The binder covered a surface of the group 1 truncated hemoglobin from Candidatus Methylospira mobilis that spans several helices and their connecting loops, with aromatic, aliphatic and charged side chains lying close together. All structures and changes in binding described here are computational predictions, not experimental observations.

Target sequence: MTLFDEIGGFETLKRINKAFYDKVYAHPWLGQYFKLLPREQIEKQQADFIAQAIGGPDNYRGKAVISAHLHIFITEELFQIRESLLQAAFQETGAPAALIEKWNKIDQAFKPALISRSVAECSPRFPGDGILSFSAPEKTSAIK

Starting minibinder sequence: EEDEEEEEELLEAFMAIILRHKGDNRGAMLRAARNFKEYFDPSEFRFLVYMMVRDEEEDEERRRRGGGKGRFFIF

The two are predicted to dock like this:
Amino acid sequence: MTLFDEIGGFETLKRINKAFYDKVYAHPWLGQYFKLLPREQIEKQQADFIAQAIGGPDNYRGKAVISAHLHIFITEELFQIRESLLQAAFQETGAPAALIEKWNKIDQAFKPALISRSVAECSPRFPGDGILSFSAPEKTSAIK
Amino acid sequence: EEDEEEEEELLEAFMAIILRHKGDNRGAMLRAARNFKEYFDPSEFRFLVYMMVRDEEEDEERRRRGGGKGRFFIF
Repeated sequence: MTLFDEIGGFETLKRINKAFYDKVYAHPWLGQYFKLLPREQIEKQQADFIAQAIGGPDNYRGKAVISAHLHIFITEELFQIRESLLQAAFQETGAPAALIEKWNKIDQAFKPALISRSVAECSPRFPGDGILSFSAPEKTSAIK
Repeated sequence: EEDEEEEEELLEAFMAIILRHKGDNRGAMLRAARNFKEYFDPSEFRFLVYMMVRDEEEDEERRRRGGGKGRFFIF
């Protein structure tokens, strides 16, 4: 029996992803990176990816992880905000401990390939395309 | 041992793709390689590395044509 089956399959992943992307799309900084992306497609793509990584069906049809993020300036701080929202979603949905552990390991494994120290480390998606970069909230925002 | 040699070859391909797109961020490549070797068994490792690098040439060609917006995976 796979980990995918043990956690309740797509029903569990969909519940977690709804809670997670509710938080992502509402976030004043991280949400700006997602505002032009179709939420239903993003939710499906992440569910398919995690499902396959934990022994579920081979359904993922999105882009390779590195290729999908080359044009996005992802800082350590932005990545950590995403991770905090994911942990909140795990707690809100009562996610199984084994799933939480594996998902967090996957995220940490991708992190060094995704974060950049400067915009110079990013690449446009095509000639004429720009790099997605939004200013972090000021430090007074963290008090809220 | 044969699995270790295959894993090192996959890691080298992964690092070459990162170098092509991220410049000289060798520290990021070494940290990614360390994490994959420490966190995953060989079958998990192969899948995750493949998902990092698969279809790179096809994805690049699609980007040149301007299509494929709905195929993005955002961390």

The 75-residue starting design had no reliable placement on the target. Each variant was made from, and compared with, the best design so far, called the parent.

Variant 1 combined F47Y, L48W and M52K in binder helix 3, where the original residues had no assignable contacts. It was expected to be a weaker binder. It also lacked a dependable pose, leaving the result structurally unexplained.

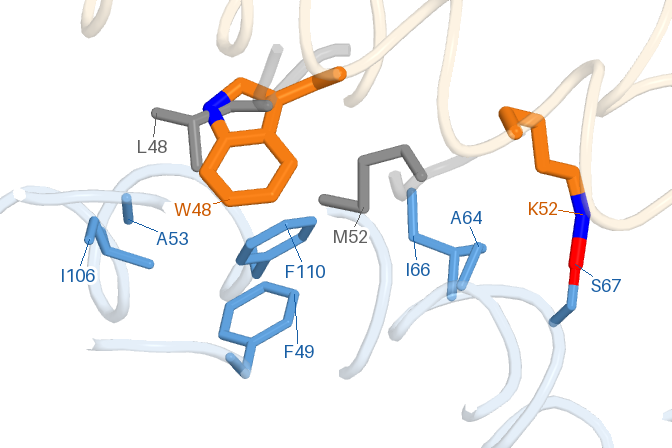
L48W and M52K near target F49, I66 and F110, with old side chains in gray, new ones in orange and target residues in blue. Dashes in these pictures mark polar contacts in a single prediction; the discussion ignores those that don't recur across predictions.

Variant 2 paired A28R in helix 2 with M52E in helix 3, again with no earlier contacts to compare. The pair was predicted to strengthen binding and was carried forward. In the pose that emerged, R28 lay against target I66 and A113 and hydrogen-bonded to S116 and the backbones of A113, L114 and E121. Binder E52 touched target A64 and I66 and bonded to the I66 backbone. Arginine can donate to several carbonyls, and glutamate can accept from a backbone NH, as the lysine tried earlier cannot. Either mutation may have anchored the binder.

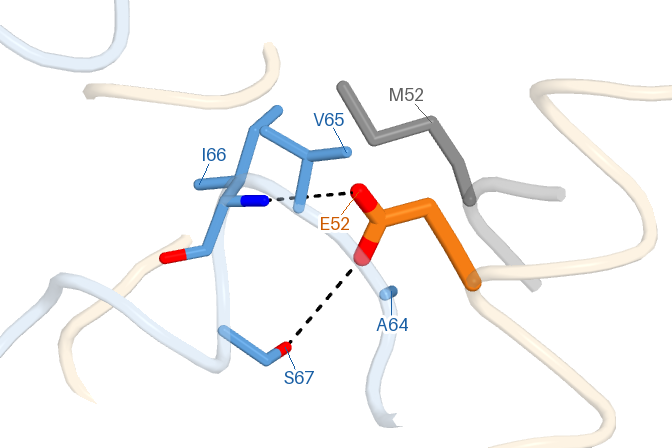
M52E beside target A64, V65, I66 and S67.

Variant 3 carried M51S, R71Q and F73M. M51 in helix 3 had packed against target F49, Y60 and A64. In the binder's C-terminal tail, R71 had grazed target Q41 and Q45, and F73 had rested on H69. These mutations were predicted to weaken binding. S51 only brushed target A64, and both new tail residues made glancing contacts. Serine was probably too small and polar for the aromatic patch, although contacts also changed along helix 2.

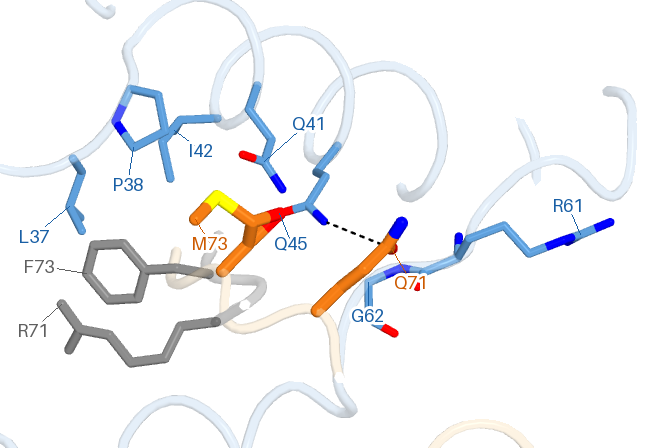
F73M and R71Q near target Q41, I42 and Q45.

Variant 4 introduced F40V, E44Q and I74P. F40, in the loop before helix 3, had covered target I106 and A109, E44 had formed a salt bridge with target K102, and tail residue I74 had made only faint contacts. The variant was expected to be a much weaker binder and could not be placed reliably. A smaller hydrophobic side chain, a lost charge pair and a proline-constrained tail could each have contributed.

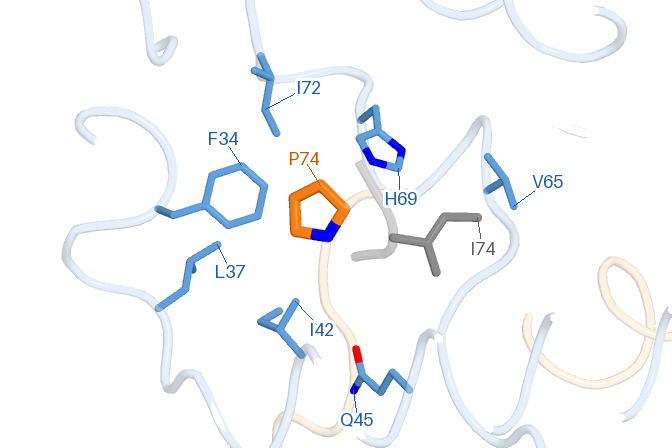
I74P with target F34, L37, I42 and H69.

In variant 5, F36V replaced a helix 2 ring that had lain against target A109 and F110, while F72W and I74L altered tail residues that had only skimmed the surface. Binding was predicted to weaken, and the pose became uncertain. Valine has less reach than phenylalanine and suits helices less well, but its effect could not be separated from those in the tail.

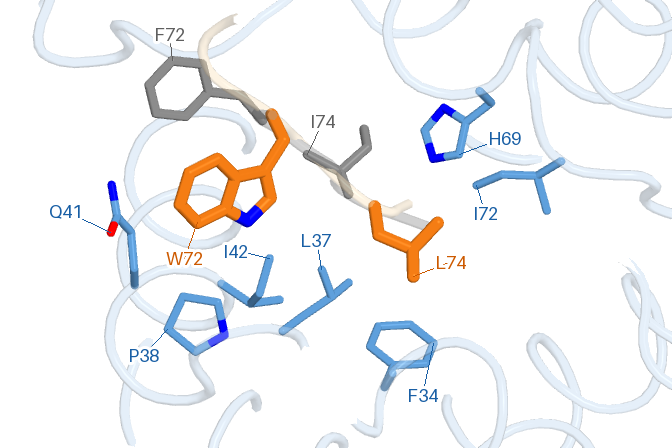
I74L and F72W near target F34, L37 and I42.

Variant 6 made two mutations in helix 2: R28Q, at the residue bonded to target A113, L114, S116 and E121, and F36Y, at the ring on target A109 and F110. Together they were predicted to weaken binding greatly. No dependable pose remained. The shorter, neutral glutamine probably could not reproduce the arginine's network, and tyrosine may have brought a hydroxyl into a nonpolar contact.

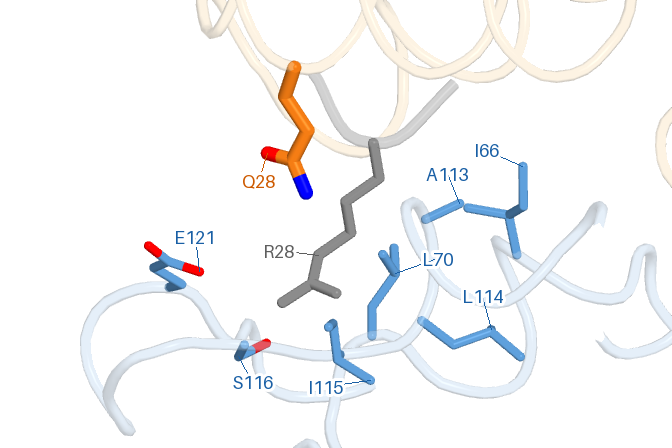
R28Q among target A113, L114, S116 and E121.

Variant 7 combined F47Y and F75S. F47 had contacted target F49, Q52 and A53, while the terminal F75 had nestled among target L30, F34, H69, I74, F79 and R82. This design was expected to be a weaker binder, and its placement was unresolved. Removing a ring from a largely hydrophobic pocket was a plausible cause, though the added hydroxyl at position 47 may also have mattered.

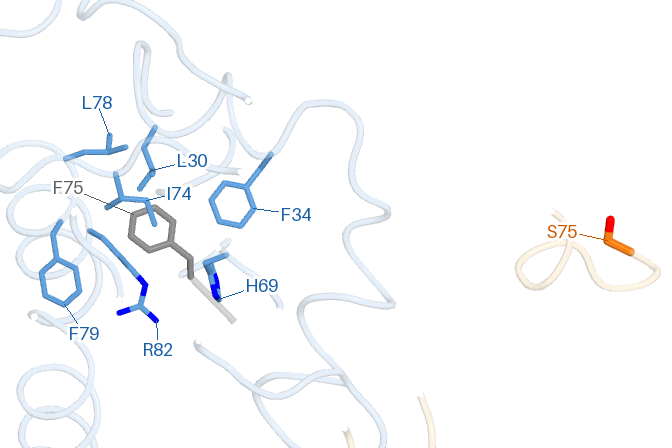
F75S with target L30, F34, H69 and F79.

Variant 8 contained M29F, F73A and I74M. In the parent, M29 touched target I66, F73 touched target H69, and I74 was only loosely engaged. The combination was predicted to weaken binding. Without a trustworthy pose, loss of the F73 ring was only one candidate explanation.

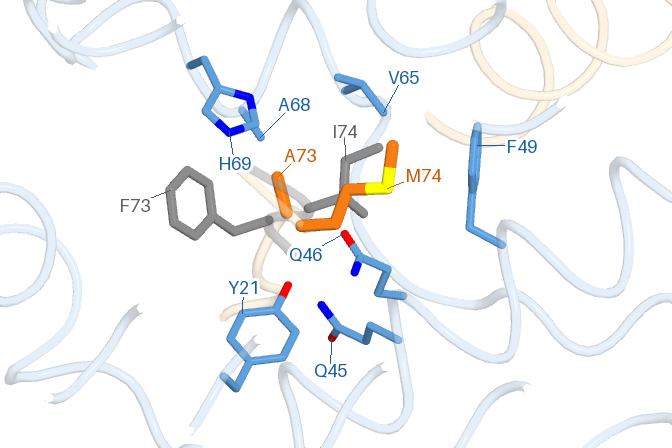
I74M and F73A near target Y21, Q46 and H69.

Variant 9 brought together N35F, E44Y and F73S. N35 in helix 2 had touched target A109 and bonded to the Q108 backbone, E44 had paired with target K102, and F73 had met target H69. A weaker binder was expected, and no clear pose emerged. Two polar interactions and a ring contact were probably given up at once.

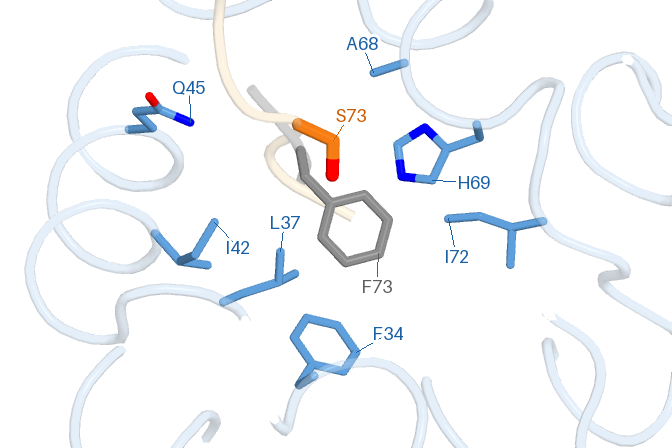
F73S beside target I42, Q45, A68 and H69.

Variant 10 added a hydroxyl to each of two tail rings through F72Y and F73Y. F72 had lightly touched target residues including Q45 and K63, and F73 had leaned on H69. This small chemical change was predicted to weaken binding sharply. The binder no longer had a defined placement, so contacts offered no explanation, although the tail may favor wholly nonpolar rings.

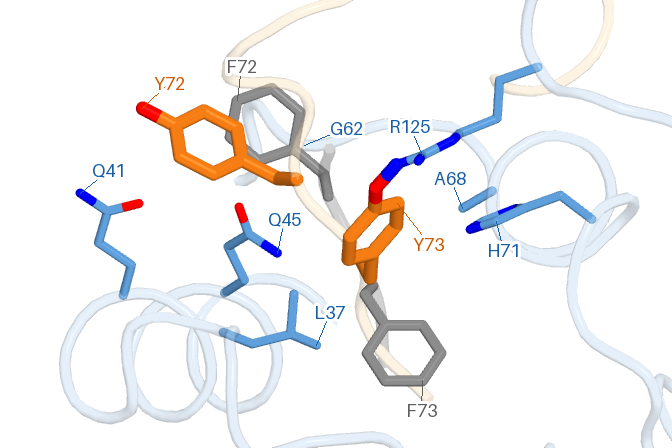
F73Y and F72Y near target Q41, Q45, G62 and A68.

Variant 11 coupled F40R, at the ring covering target I106 and A109, with R62K, at a helix 3 position without a persistent contact. It was expected to be a far weaker binder and had no reliable pose. A charge on a hydrophobic patch seemed a likelier cause than the conservative mutation at position 62.

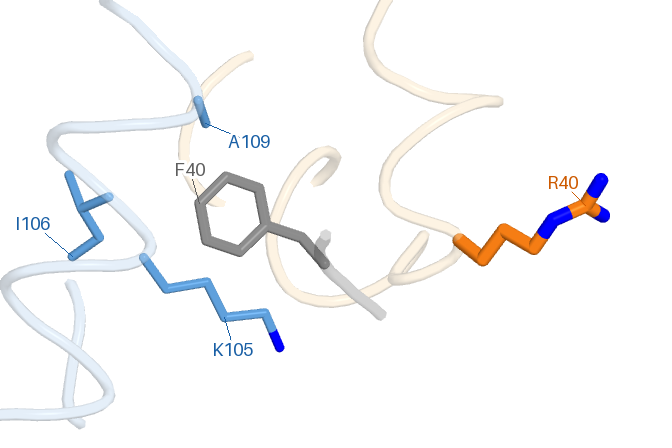
F40R beside target K105, I106 and A109.

Variant 12 carried N25R, L48F and M51L. N25 in helix 2 had bonded to target S67 and touched L70. Binder L48 had contacted target F49 and F110, and M51 had contacted F49, Y60 and A64. The variant was expected to be a stronger binder and became the parent. F48 additionally reached target A53 and I106, L51 kept the methionine's partners, and R25 retained only L70. Elsewhere, binder R54 gained a bond to the target G62 backbone, while R31 lost a salt bridge to target E121. Fuller hydrophobic packing by F48 was a plausible source of the gain, but it was not tested alone.

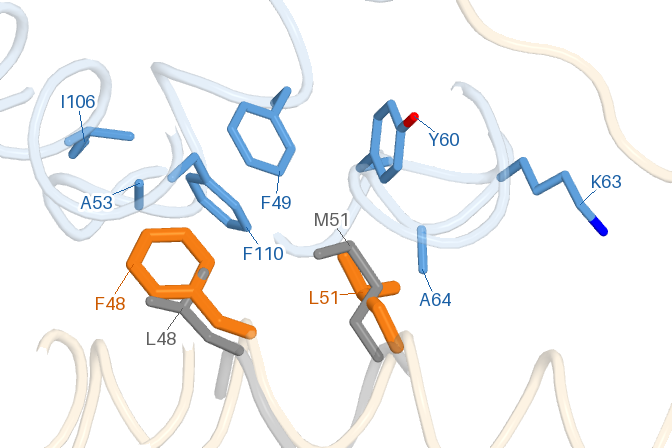
M51L and L48F among target F49, A53, Y60, I106 and F110.

Variant 13 made R25Q, M29Q and F48L. R25 and M29 had lain against target L70 and I66, respectively, and F48 against target F49, A53, I106 and F110. The mutations were predicted to weaken binding substantially. The pose shifted: Q25 had no lasting partner, Q29 merely brushed target P112, L48 no longer reached A53 or I106, and binder R28 lost its hold on target A113. Reduced nonpolar contact on both helices may have let the binder slide.

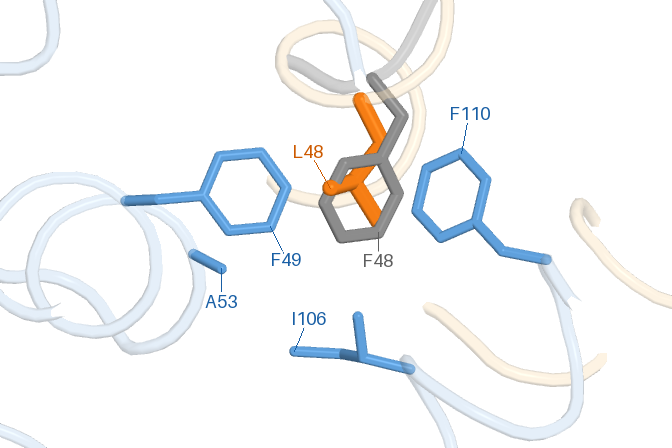
F48L with target F49, A53, I106 and F110.

Variant 14 had the single mutation N35S. In the parent, N35 touched target A109 and hydrogen-bonded to its backbone. The mutation was predicted to strengthen binding and was retained. S35 preserved the hydrogen bond and packed against target P112 instead. The gain belonged to this mutation, probably because a compact donor could make the same bond with less crowding.

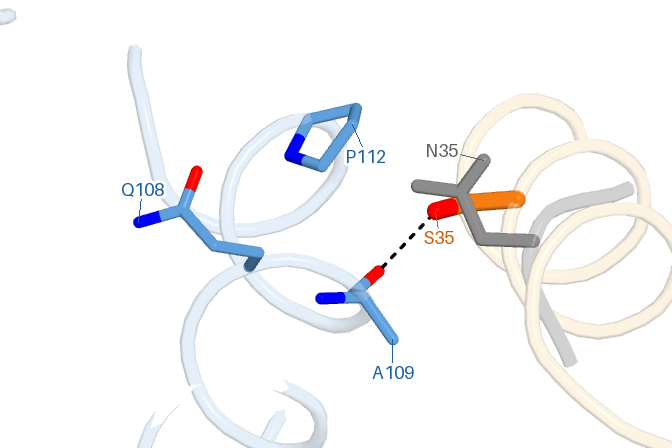
N35S beside target Q108, A109 and P112.

Variant 15 combined D24T, F36M and F73Y. D24 in helix 2 had touched target E121 and bonded to S123, and F36 had covered target A109 and F110. F73 by now lay among target Q45, Y60, K63 and V65. The result was expected to be a weaker binder. T24 bonded to the target E121 backbone instead, M36 kept only F110, and Y73 only K63. Binder R28 also lost packing against target I66 and L70, suggesting a cost spread over several sites.

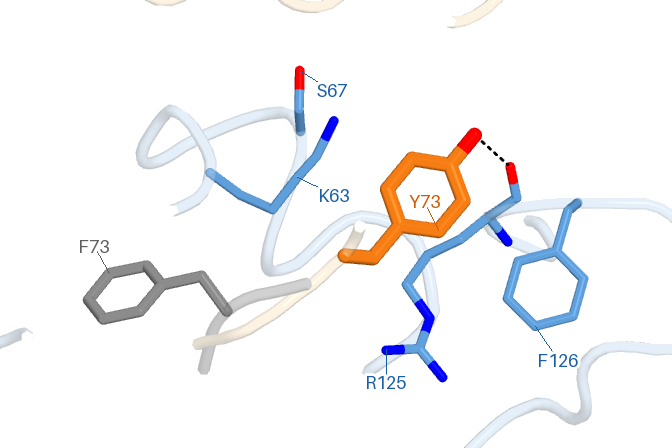
F73Y near target K63, S67, R125 and F126.

Variant 16 introduced R31Q, D55N and F72P. R31 in helix 2 had bonded to the target P112 backbone, and D55 in helix 3 to that of A64. F72 had packed against target L37 and I42 while its main chain bonded to Q45 and K63. Binding was predicted to weaken. The new residues still touched the target, but those hydrogen bonds were gone. Proline lacks a backbone NH, and the other replacements removed charges that favor hydrogen bonding. New interactions, including a salt bridge from binder E44 to target K105, apparently did not compensate.

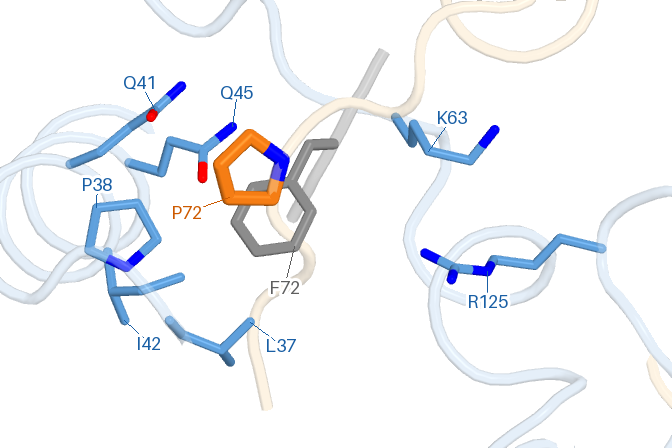
F72P among target L37, P38, I42, Q45 and K63.

Variant 17 paired M29Y with Y39N in helix 2. M29 had touched target I66, and Y39 had lain across target K105, Q108 and A109. Predicted binding was essentially unchanged, and the parent was kept. Y29 held on to target I66 and added a bond to S67, while N39 kept its main-chain bond to K105 but packed only against A109. Gains and losses may have cancelled, or both positions may be fairly tolerant.

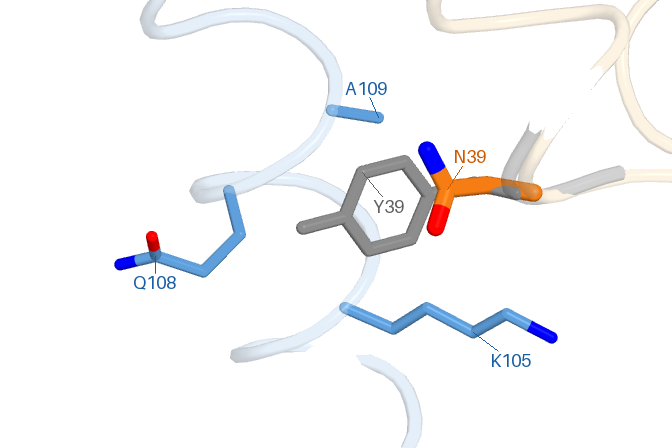
Y39N beside target K105, Q108 and A109.

Variant 18 carried F47Y, F48Y and F73Y. F47 and F48 had shared target F49 and A53, and F73 had contacted target Q45, Y60, K63 and V65. The added hydroxyls were predicted to weaken binding. Y47 left F49 and A53 and bonded to target D58, Y48 lost target A53 and I106, and Y73 moved to bond with target Q46. The new hydrogen bonds probably did not repay the lost hydrophobic packing.

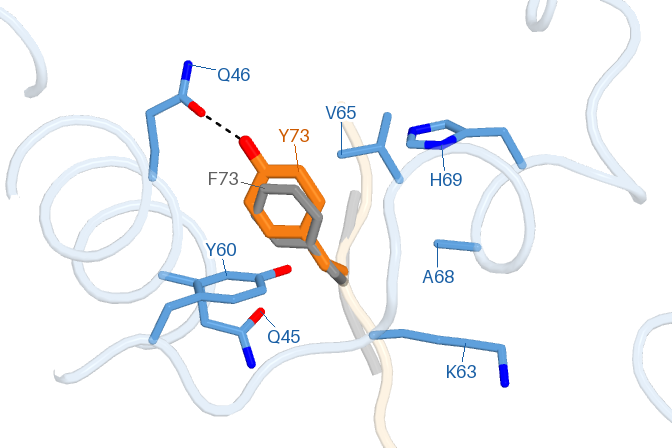
F73Y with target Q45, Q46, Y60 and H69.

The best design overall was variant 14, which carried N25R, A28R, N35S, L48F, M51L and M52E. It had a confidently modelled interface and was expected to be a far stronger binder than the starting design.

Final sequence: EEDEEEEEELLEAFMAIILRHKGDRRGRMLRAARSFKEYFDPSEFRFFVYLEVRDEEEDEERRRRGGGKGRFFIF

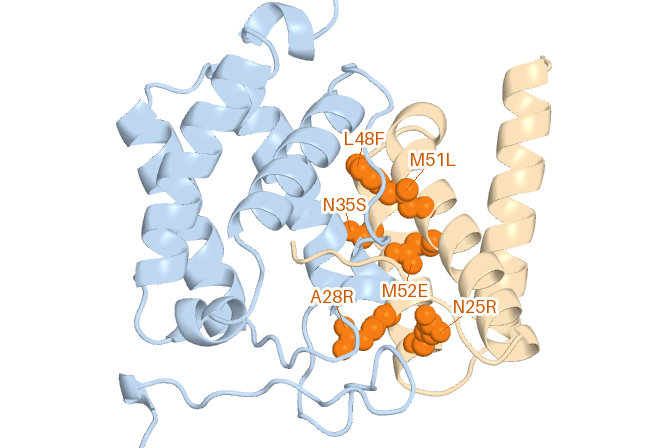
The final complex, with the target in pale blue, the binder in pale orange and side chains that differ from the start as orange spheres.

Overall, the predictions favored a hydrophobic center bordered by polar anchors. Phenylalanines at binder positions 36, 40, 47 and 48, with leucine at 51, covered target F49, A53, Y60, I106, A109 and F110. The nonpolar tail, F72 to F75, extended this coverage to target F34, L37, I42, V65 and H69. At the border, the preferred design used arginine at 28 and glutamate at 52 to bond to target backbone, a small donor at 35, and an acid at 44 opposite target K102, with further backbone bonds from binder R31 and D55. The predictions disfavored variants that shrank or charged the central hydrophobic residues, turned interface phenylalanines into tyrosines, put proline in the tail or neutralized the charged anchors. Only N35S was tested alone, so the other preferences remained inferences from combined mutations.